Researcher: The target is the UBC core domain of human ubiquitin-conjugating enzyme E2 S: HIIRLVYKEVTTLTADPPDGIKVFPNEEDLTDLQVTIEGPEGTPYAGGLFRMKLLLGKDFPASPPKGYFLTKIFHPNVGANGEICVNVLKRDWTAELGIRHVLLTIKCLLIHPNPESALNEEAGRLLLENYEEYAARARLLTEIHGG

The starting nanobody, numbered sequentially along its chain, is: QVQLQESGGGLVQPGGSLRLSCAASGFTFSSYYMSWVRQAPGEGREWVSDISKSGGSTYYADSVKGRFTIARDNVKNTLYLLMDSLKSDDTAVYYCARIGWDDEDGRWRIYWGQGTQVTVSS

Predicted structure:
């Protein structure tokens, strides 16, 4: 019945996603969700389409999903392999949050990157010390990868 | 009219060196961050290097760090990429790019050159 609850939430997200987000469930494996997030307006990511996946794991919803960007992105909270690091996917996870909340949090991370404890140290340092250079690199990678 | 024209590519042996140039016109060159991006045959584009407006800060992809040097001459309006210790993996078309916010359009704009071919023969 936990699989049935995941199926219901995923079906709802597919039919009525948050603004700028589309969900593509894998009918052969409901624990592997493909997602696209449009780069938010007013950010260096604007105009980009970023593919990502959520892996729900065997213990979901007791354990948080793991999130990975598949589209290469220059962002403090995204590692070289695409791993997304945010507290809602770690210590702040509760089973009640759900997949919709995770996706909205990731979208907000594109709007408000967190330079503290950055997985991408260069991106975090540039964000704090030289926003124009951070934004130029983020814009360039969006242009060459975000399609 | 923004124009970027790369030159200096060619065929070189592994371990060799090349200097690429990018002549810029139609804009105030010293007011923009500049980048090199390359595209290997059958692959997507890859960021190579950035340089700040003054040339005081430079950044490199891990794959080229220690072998490539980006530089600019703001008097001659020219961007350079000095490539040493070339490997077959460096074979690609190399593009220079200007990245900046365009106040009149209200958007980020990237202008690309036509590219110059670098081939490192084994």
């Amino acid at each position: 019945h936990i699989i049935r609850l995941v199926y219901k939430e995923v079906t709802t997200l597919t039919a009525d996603p948050p603004d700028g987000i589309k969900v593509f469930p894998n009918e052969e494996d409901l624990t592997d969700l493909q997602v696209t997030i449009e780069g938010p307006e007013g950010t260096p990511y604007a105009g980009g389409l970023f593919r990502m996946k959520l892996l729900l794991g065997k213990d979901f919803p007791a354990s948080p999903p793991k999130g990975y960007f598949l589209t290469k992105i220059f962002h403090p909270n995204v590692g070289a392999n695409g791993e997304i690091c945010v507290n809602v996917l770690k210590r702040d996870w509760t089973a009640e949050l759900g997949i919709r909340h995770v996706l909205l949090t990731i979208k907000c991370l594109l709007i408000h990157p967190n330079p503290e404890s950055a997985l991408n140290e260069e991106a975090g340092r540039l964000l704090l010390e030289n926003y124009e250079e951070y934004a130029a690199r983020a814009r360039l990678l969006t242009e060459i990868h975000g399609g | 009219q923004v124009q970027l024209q790369e030159s200096g590519g060619g065929l070189v042996q592994p371990g060799g060196s090349l200097r690429l140039s990018c002549a810029a016109s139609g804009f105030t060159f010293s007011s923009y961050y500049m980048s090199w991006v390359r595209q290997a045959p059958g692959e997507g584009r890859e960021w190579v290097s950035d340089i700040s407006k003054s040339g005081g800060s430079t950044y490199y992809a891990d794959s080229v760090k220690g072998r490539f040097t980006i530089a600019r001459d703001n008097v001659k309006n020219t961007l350079y990429l000095l490539m040493d210790s070339l490997k077959s993996d460096d074979t690609a078309v190399y593009y220079c790019a200007r990245i900046g916010w365009d106040d009149e359009d209200g958007r980020w704009r990237i202008y690309w050159g036509q590219g110059t071919q670098v081939t490192v023969s084994s």

Modeller: Every structure and binding outcome here is a computational prediction, and none comes from an assay.

Researcher: What does Ser52→Asp do in the binder's CDR2?

Modeller: Ser52 only grazes the target's Glu133. The mutation is disfavored by the calculation, and the starting sequence remains the template. The binder has no reliable placement with aspartate. A larger side chain may be awkward here, and a negative charge near Glu133 could add to the difficulty.

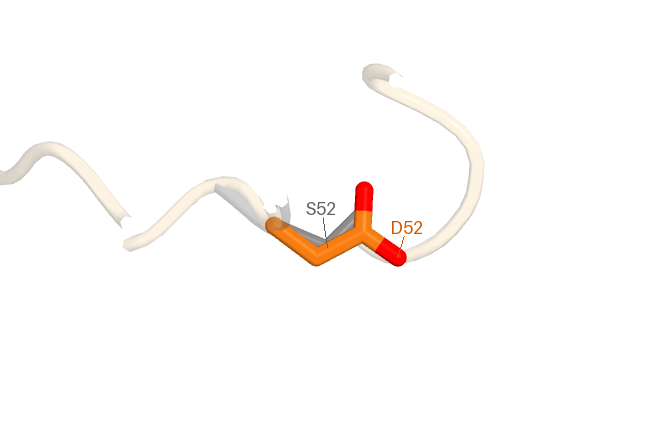
Ser52→Asp is shown with the old binder laid onto the new pose, the old side chain gray and the new one orange; target residues, blue in close-ups, are too distant to appear. Here and below, any dashes link polar atoms that lie close in one sampled model; the description keeps to bonds found in a majority of the models.

Researcher: What about Tyr33→Asp/Trp108→Met?

Modeller: Tyr33 in CDR1 rests against the target's Glu132 and Glu133, while Trp108 in CDR3 lies on its Ala135 and Arg139. This design comes out far behind in the prediction, with no dependable pose. Removing two aromatic rings and bringing an acid toward glutamates could both hurt, but their effects cannot be separated here.

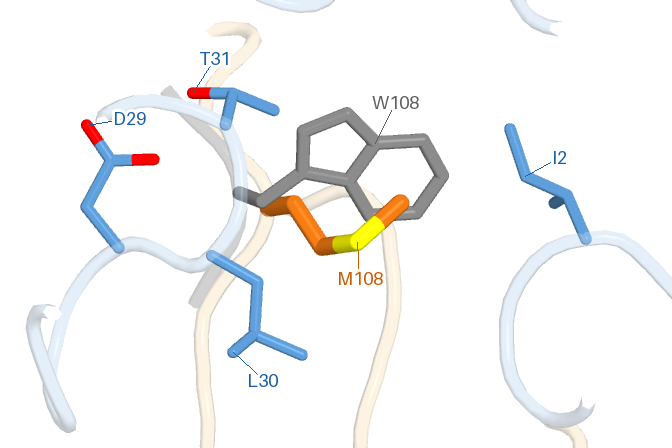
Trp108→Met is shown with target Ile2, Asp29, Leu30 and Thr31, the old binder overlaid on the new pose.

Researcher: How does Asp50→Tyr/Ser57→Asn fare in CDR2?

Modeller: Asp50 forms a salt bridge with target Arg137, whereas Ser57 has no lasting contact. The calculation disfavors the pair. Tyr50 lies against target Glu133, Ala136 and Arg137, and Asn57 brushes Glu133. However, the salt bridge is gone, and the binder's Trp47 loses target Arg137 and Leu141. The new packing probably fails to repay those losses.

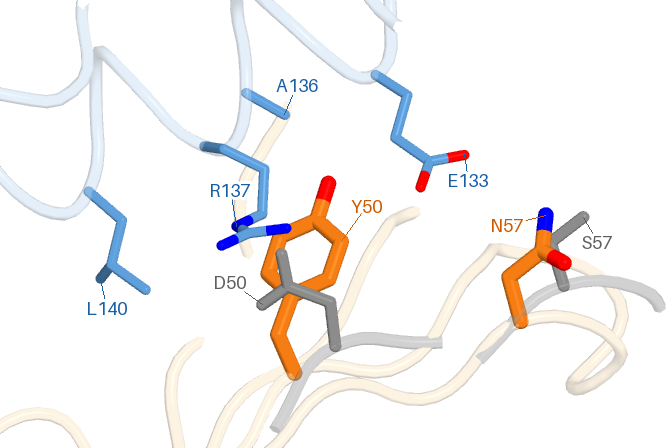
Asp50→Tyr/Ser57→Asn is shown with target Glu133, Ala136, Arg137 and Leu140.

Researcher: And Lys53→Ser/Glu104→Ser?

Modeller: Lys53 in CDR2 makes a salt bridge to target Glu132, and Glu104 in CDR3 has no regular partner on the target. The design comes out behind the template. Neither serine holds a contact, and the binder's Tyr33 trades target Glu132 for Ala136 and Arg137. Losing the charge pair may contribute, although neither mutation is examined alone.

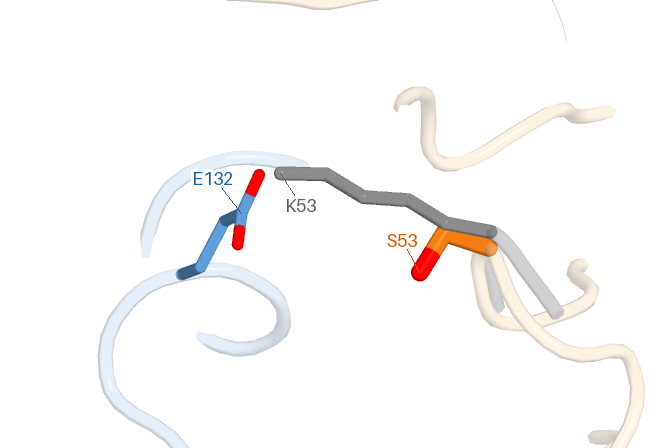
Lys53→Ser is shown with target Glu132.

Researcher: What happens with Ile99→Val in CDR3?

Modeller: Ile99 sits against Ala136, Arg139 and Leu140 on a target helix. Valine is favored by the calculation and becomes part of the template. It keeps the same partners, though the binder's Trp47 loses contact with target Leu140. Valine retains isoleucine's branch next to the backbone but is one carbon smaller, so it may fit this close-packed spot more comfortably.

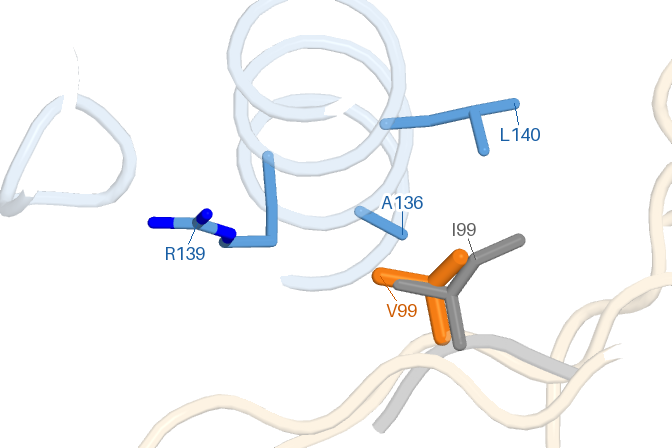
Ile99→Val is shown with target Ala136, Arg139 and Leu140.

Researcher: What does Gly100→Thr/Arg109→Leu do in the same loop?

Modeller: Neither original residue touches the target consistently. The pair comes out far ahead in the prediction, and both mutations join the template. The new residues make no steady contact either, but the binder's Trp108 now reaches Pro44 in a target loop. Direct contacts explain little of so large a gain. Replacing a flexible glycine or removing a charge might settle CDR3 in a useful shape, but neither mutation can take the credit alone.

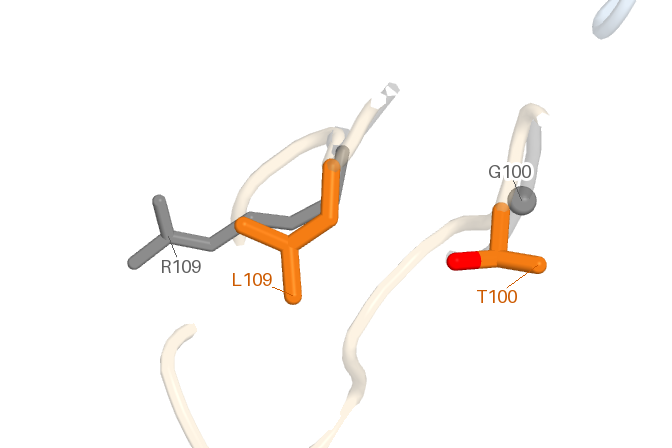
Gly100→Thr/Arg109→Leu is shown, with no target residue near enough to draw.

Researcher: How does Trp108→Leu compare with that template?

Modeller: Trp108 now spans target Pro44, Ala135, Ala136 and Arg139. Leucine is strongly disfavored, and the model cannot place the binder with confidence. Leucine is hydrophobic too, but it probably lacks the breadth to cover both the loop and the helix as the indole ring does.

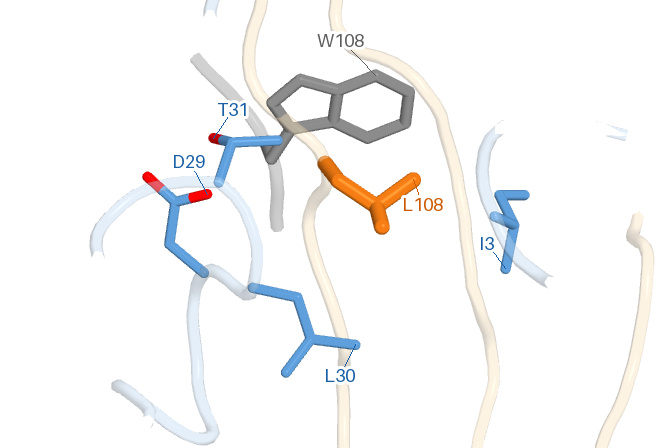
Trp108→Leu is shown with target Ile3, Asp29, Leu30 and Thr31, the old binder overlaid on the new pose.

Researcher: And Trp108→Ala?

Modeller: This replaces the same ring between target Pro44 and the helix. The prediction puts it far behind. Ala108 touches only target Arg139, and the binder's Trp112 loses target Ile144. A methyl group presumably leaves most of the patch uncovered, and a new hydrogen bond from binder Tyr33 to target Asn130 does not appear to compensate.

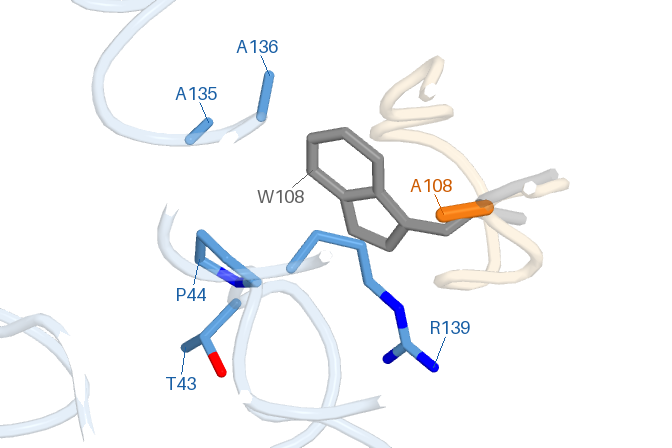
Trp108→Ala is shown with target Thr43, Pro44, Ala135, Ala136 and Arg139.

Researcher: What comes of Ser52→Asp/Val99→Lys?

Modeller: Ser52 skims target Glu133, and Val99 nestles against target Ala136, Arg139 and Leu140. The calculation heavily disfavors this design and gives no trustworthy pose. Asp52 is already unfavorable alone, and lysine may add to that by bringing a long, positive side chain close to Arg139.

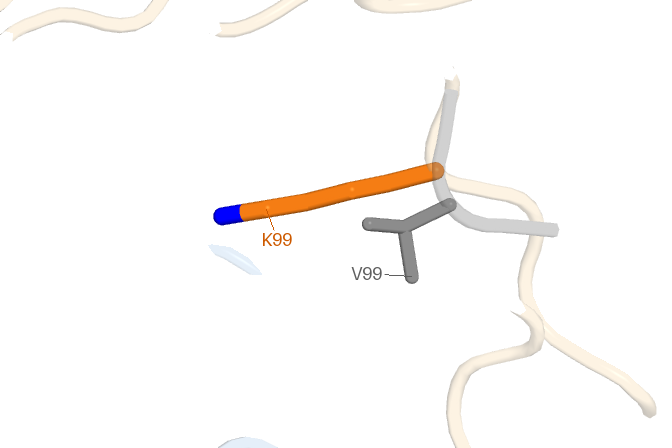
Val99→Lys is shown with the old binder overlaid on the new pose and no target residue near enough to draw.

Researcher: What about Val99→Leu?

Modeller: Valine's partners are again target Ala136, Arg139 and Leu140. Leucine comes out far behind, with no convincing placement. It is the same size as the original isoleucine but branches farther from the backbone, which suggests that shape matters here as well as hydrophobicity.

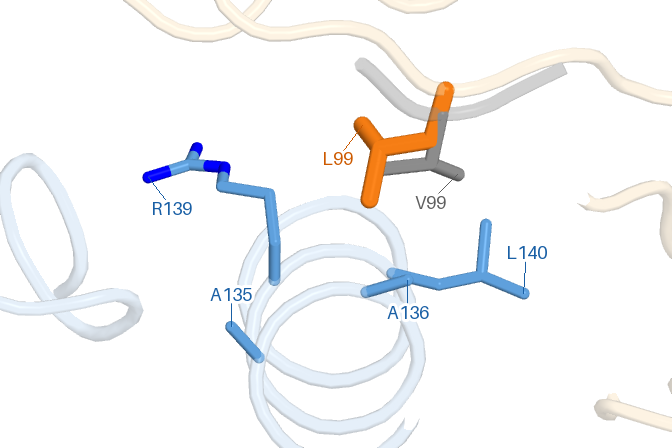
Val99→Leu is shown with target Ala135, Ala136, Arg139 and Leu140.

Researcher: And an aromatic residue, Val99→Phe?

Modeller: The ring replaces valine against that same stretch of helix. It is strongly disfavored by the calculation, and the pose is too uncertain to read contacts from. The likely reason is that a bulky, rigid ring cannot fit where the two proteins approach so closely.

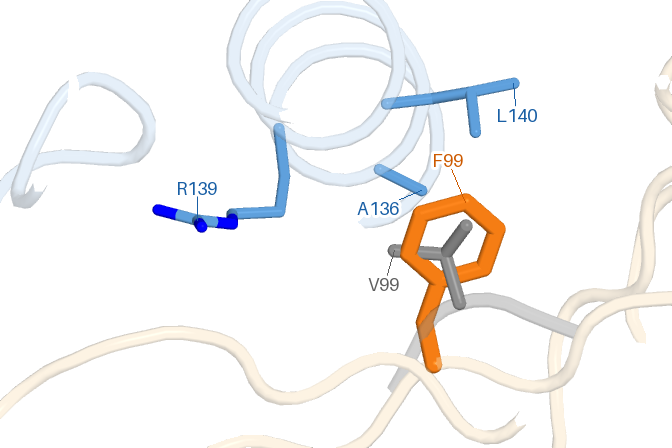
Val99→Phe is shown with target Ala136, Arg139 and Leu140.

Researcher: How does Ser52→Asn/Tyr59→Met do in CDR2?

Modeller: Ser52 lightly touches target Glu133, while Tyr59 hydrogen-bonds to that glutamate and leans on target Glu122 and Leu126. The design falls far behind in the prediction. Asn52 still just grazes Glu133. Met59 keeps Glu122 and Leu126 and adds target Arg137, but the hydrogen bond disappears, and the binder's Asp50 now lies near the like charge of Glu133. Poorer surroundings for that glutamate may be the cost, with either mutation contributing.

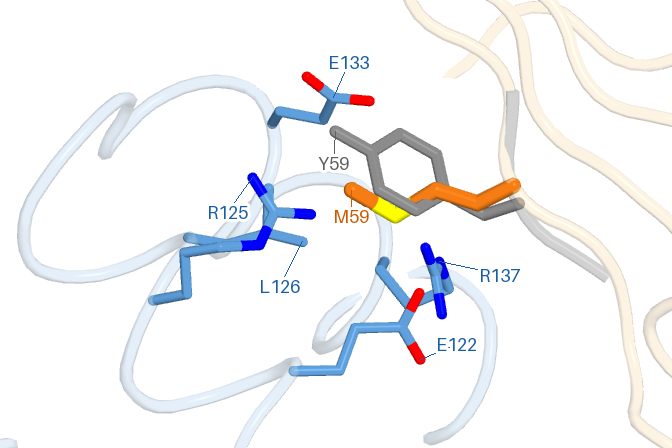
Tyr59→Met is shown with target Glu122, Arg125, Leu126, Glu133 and Arg137.

Researcher: What does Tyr33→Arg do in CDR1?

Modeller: In the template, Tyr33 lies against target Glu133 and Ala136. Arginine comes out slightly ahead and is carried forward. It keeps both contacts and adds a salt bridge to Glu133, so a positive charge seems to suit this acidic patch. The margin may be small because the binder's Lys53 loses its bridge to target Glu132, and its Asp50 ends up near Glu133.

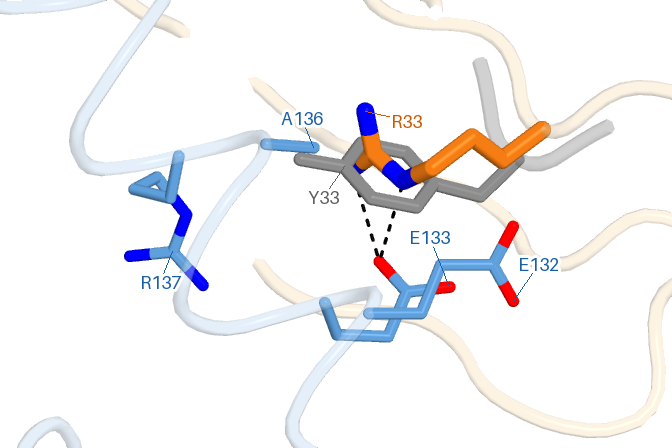
Tyr33→Arg is shown with target Glu132, Glu133, Ala136 and Arg137.

Researcher: What about Trp108→Met on its own?

Modeller: Trp108 still covers target Pro44, Ala135, Ala136 and Arg139. Methionine is disfavored by a wide margin, leaving no reliable pose. As with leucine and alanine, a smaller nonpolar side chain seems unable to stand in for the broad, flat ring.

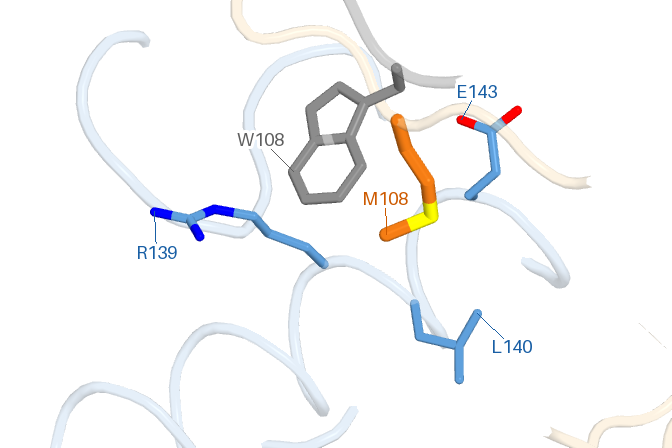
Trp108→Met is shown with target Arg139, Leu140 and Glu143, the old binder overlaid on the new pose.

Researcher: How does Val99→Gln fare?

Modeller: Val99 offers a nonpolar surface to target Ala136, Arg139 and Leu140. Glutamine comes out behind. It hydrogen-bonds to Arg139 and the backbone of Ala136 but gives up Leu140, while the binder's Trp108 loses target Pro44, Ala135 and Ala136. The longer side chain appears to gain its hydrogen bonds at the expense of more valuable packing.

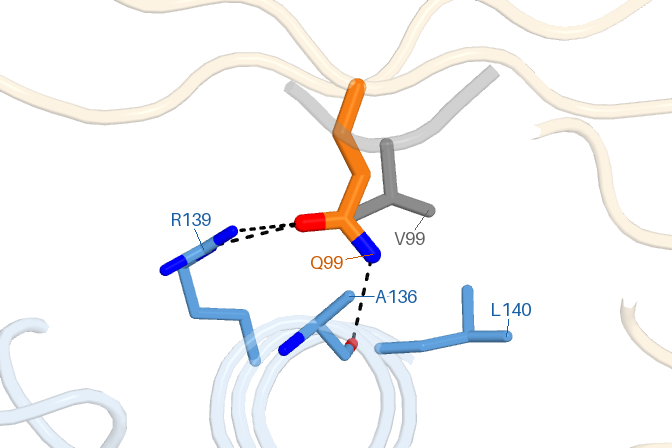
Val99→Gln is shown with target Ala136, Arg139 and Leu140.

Researcher: And Ser52→Arg?

Modeller: Ser52 has only its glancing contact with target Glu133. The calculation disfavors arginine, which rests against that glutamate without forming a salt bridge. The contacts do not explain the drop. Since aspartate also trails serine, the position may prefer a small, neutral residue to either charge.

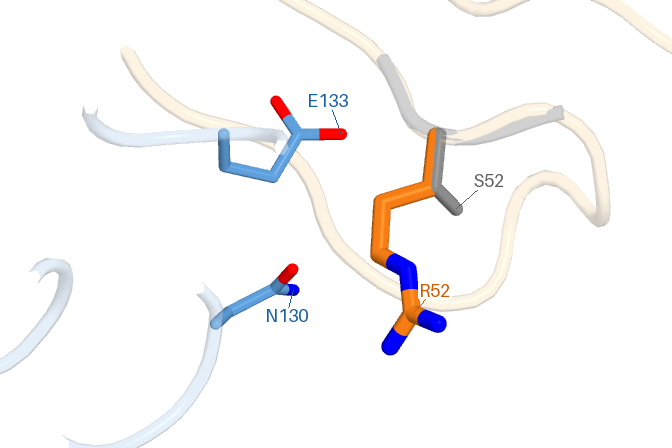
Ser52→Arg is shown with target Asn130 and Glu133.

Researcher: What happens with Arg33→Asp/Val99→Ile?

Modeller: Arg33 pairs with target Glu133 and touches Ala136, while Val99 meets target Ala136, Arg139 and Leu140. This design comes out far behind. The binder adopts a different pose, with Ile99 on target Ile3 and Leu30 and Asp33 lacking a stable partner. Charge reversal plausibly disrupts the original site, though the return to isoleucine may also cost something.

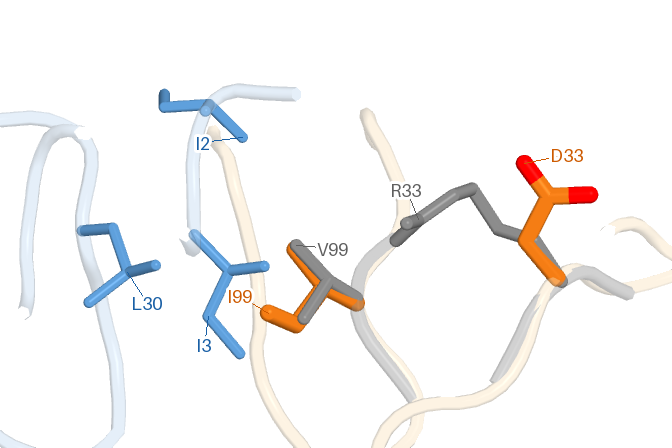
Arg33→Asp/Val99→Ile is shown with target Ile2, Ile3 and Leu30, the old binder overlaid on the new pose.

Researcher: What about Val99→Thr/Trp108→Leu?

Modeller: Both original residues touch target Ala136 and Arg139, with valine also reaching Leu140 and tryptophan Pro44 and Ala135. The pair is strongly disfavored, and its placement is uncertain. Leu108 alone is very costly in an earlier template and could account for this, so little can be concluded about threonine.

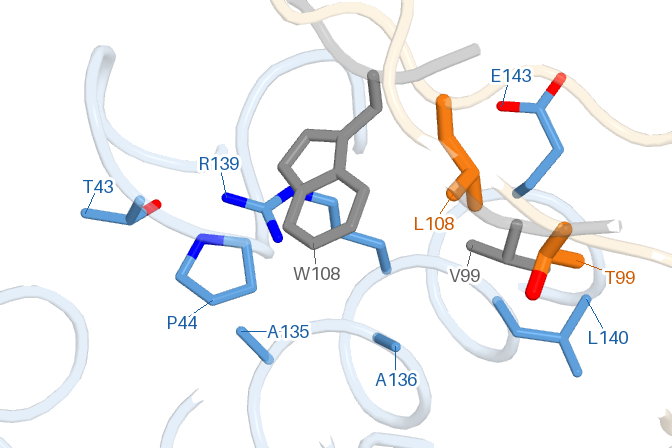
Val99→Thr/Trp108→Leu is shown with target residues including Pro44, Ala135, Ala136, Arg139 and Leu140.

Researcher: And Ile110→Asp in CDR3?

Modeller: Ile110 lies against target Glu143. Aspartate lands far behind in the prediction, with no credible pose. It probably both removes nonpolar packing and sets a negative charge against the glutamate.

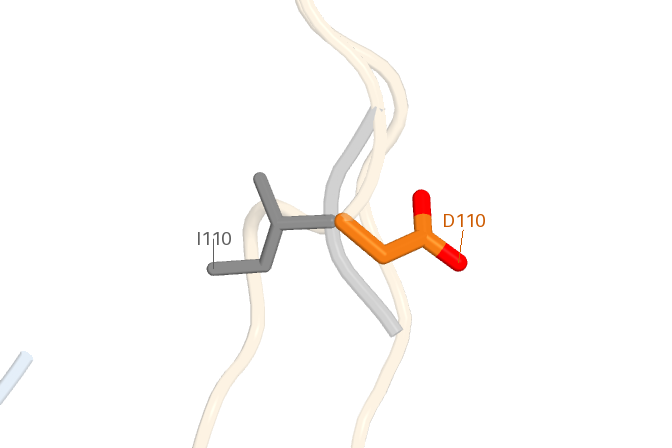
Ile110→Asp is shown with the old binder overlaid on the new pose and no target residue near enough to draw.

Researcher: Which design is best overall?

Modeller: The one carrying Tyr33→Arg/Ile99→Val/Gly100→Thr/Arg109→Leu comes out far ahead of the starting nanobody, with a confidently predicted interface. Its sequence is: QVQLQESGGGLVQPGGSLRLSCAASGFTFSSYRMSWVRQAPGEGREWVSDISKSGGSTYYADSVKGRFTIARDNVKNTLYLLMDSLKSDDTAVYYCARVTWDDEDGRWLIYWGQGTQVTVSS

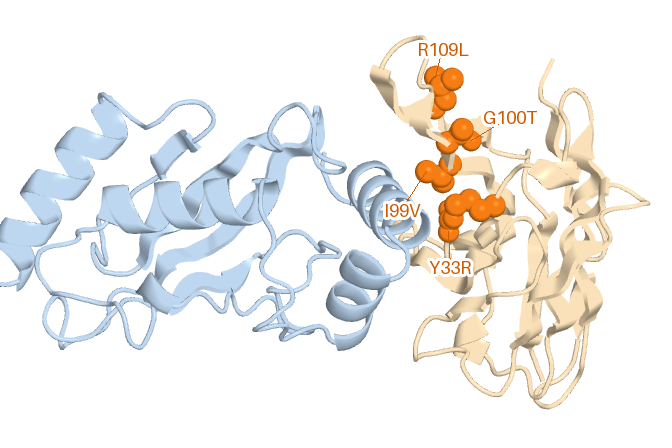
The final complex is shown with the target pale blue, the binder pale orange and the side chains that differ from the start as orange spheres.

Researcher: What does this target want from a binder?

Modeller: The predictions favor close packing along the target's helical face from Glu133 to Ile144. In the binder's CDR3, that means a compact, branched valine at 99, a broad tryptophan at 108 that also reaches target Pro44, and isoleucine rather than an acid at 110. Thr100 and Leu109 are favored together, perhaps because they shape the loop. The framework's Val37, Arg45, Trp47 and Trp112 cover target Leu140, Leu141 and Ile144 between them, although no mutation probes their importance.

Around that core, the calculation slightly prefers arginine to tyrosine at binder position 33, opposite target Glu133. It also favors designs that keep Asp50 paired with target Arg137, Tyr59 beside target Leu126 and Glu133, and a small serine at 52, though the evidence for 50 and 59 comes only from paired mutations. For predicted binding, the things to avoid are longer or bulkier side chains at 99, smaller ones at 108, either charge at 52, and new acids facing the target's glutamates.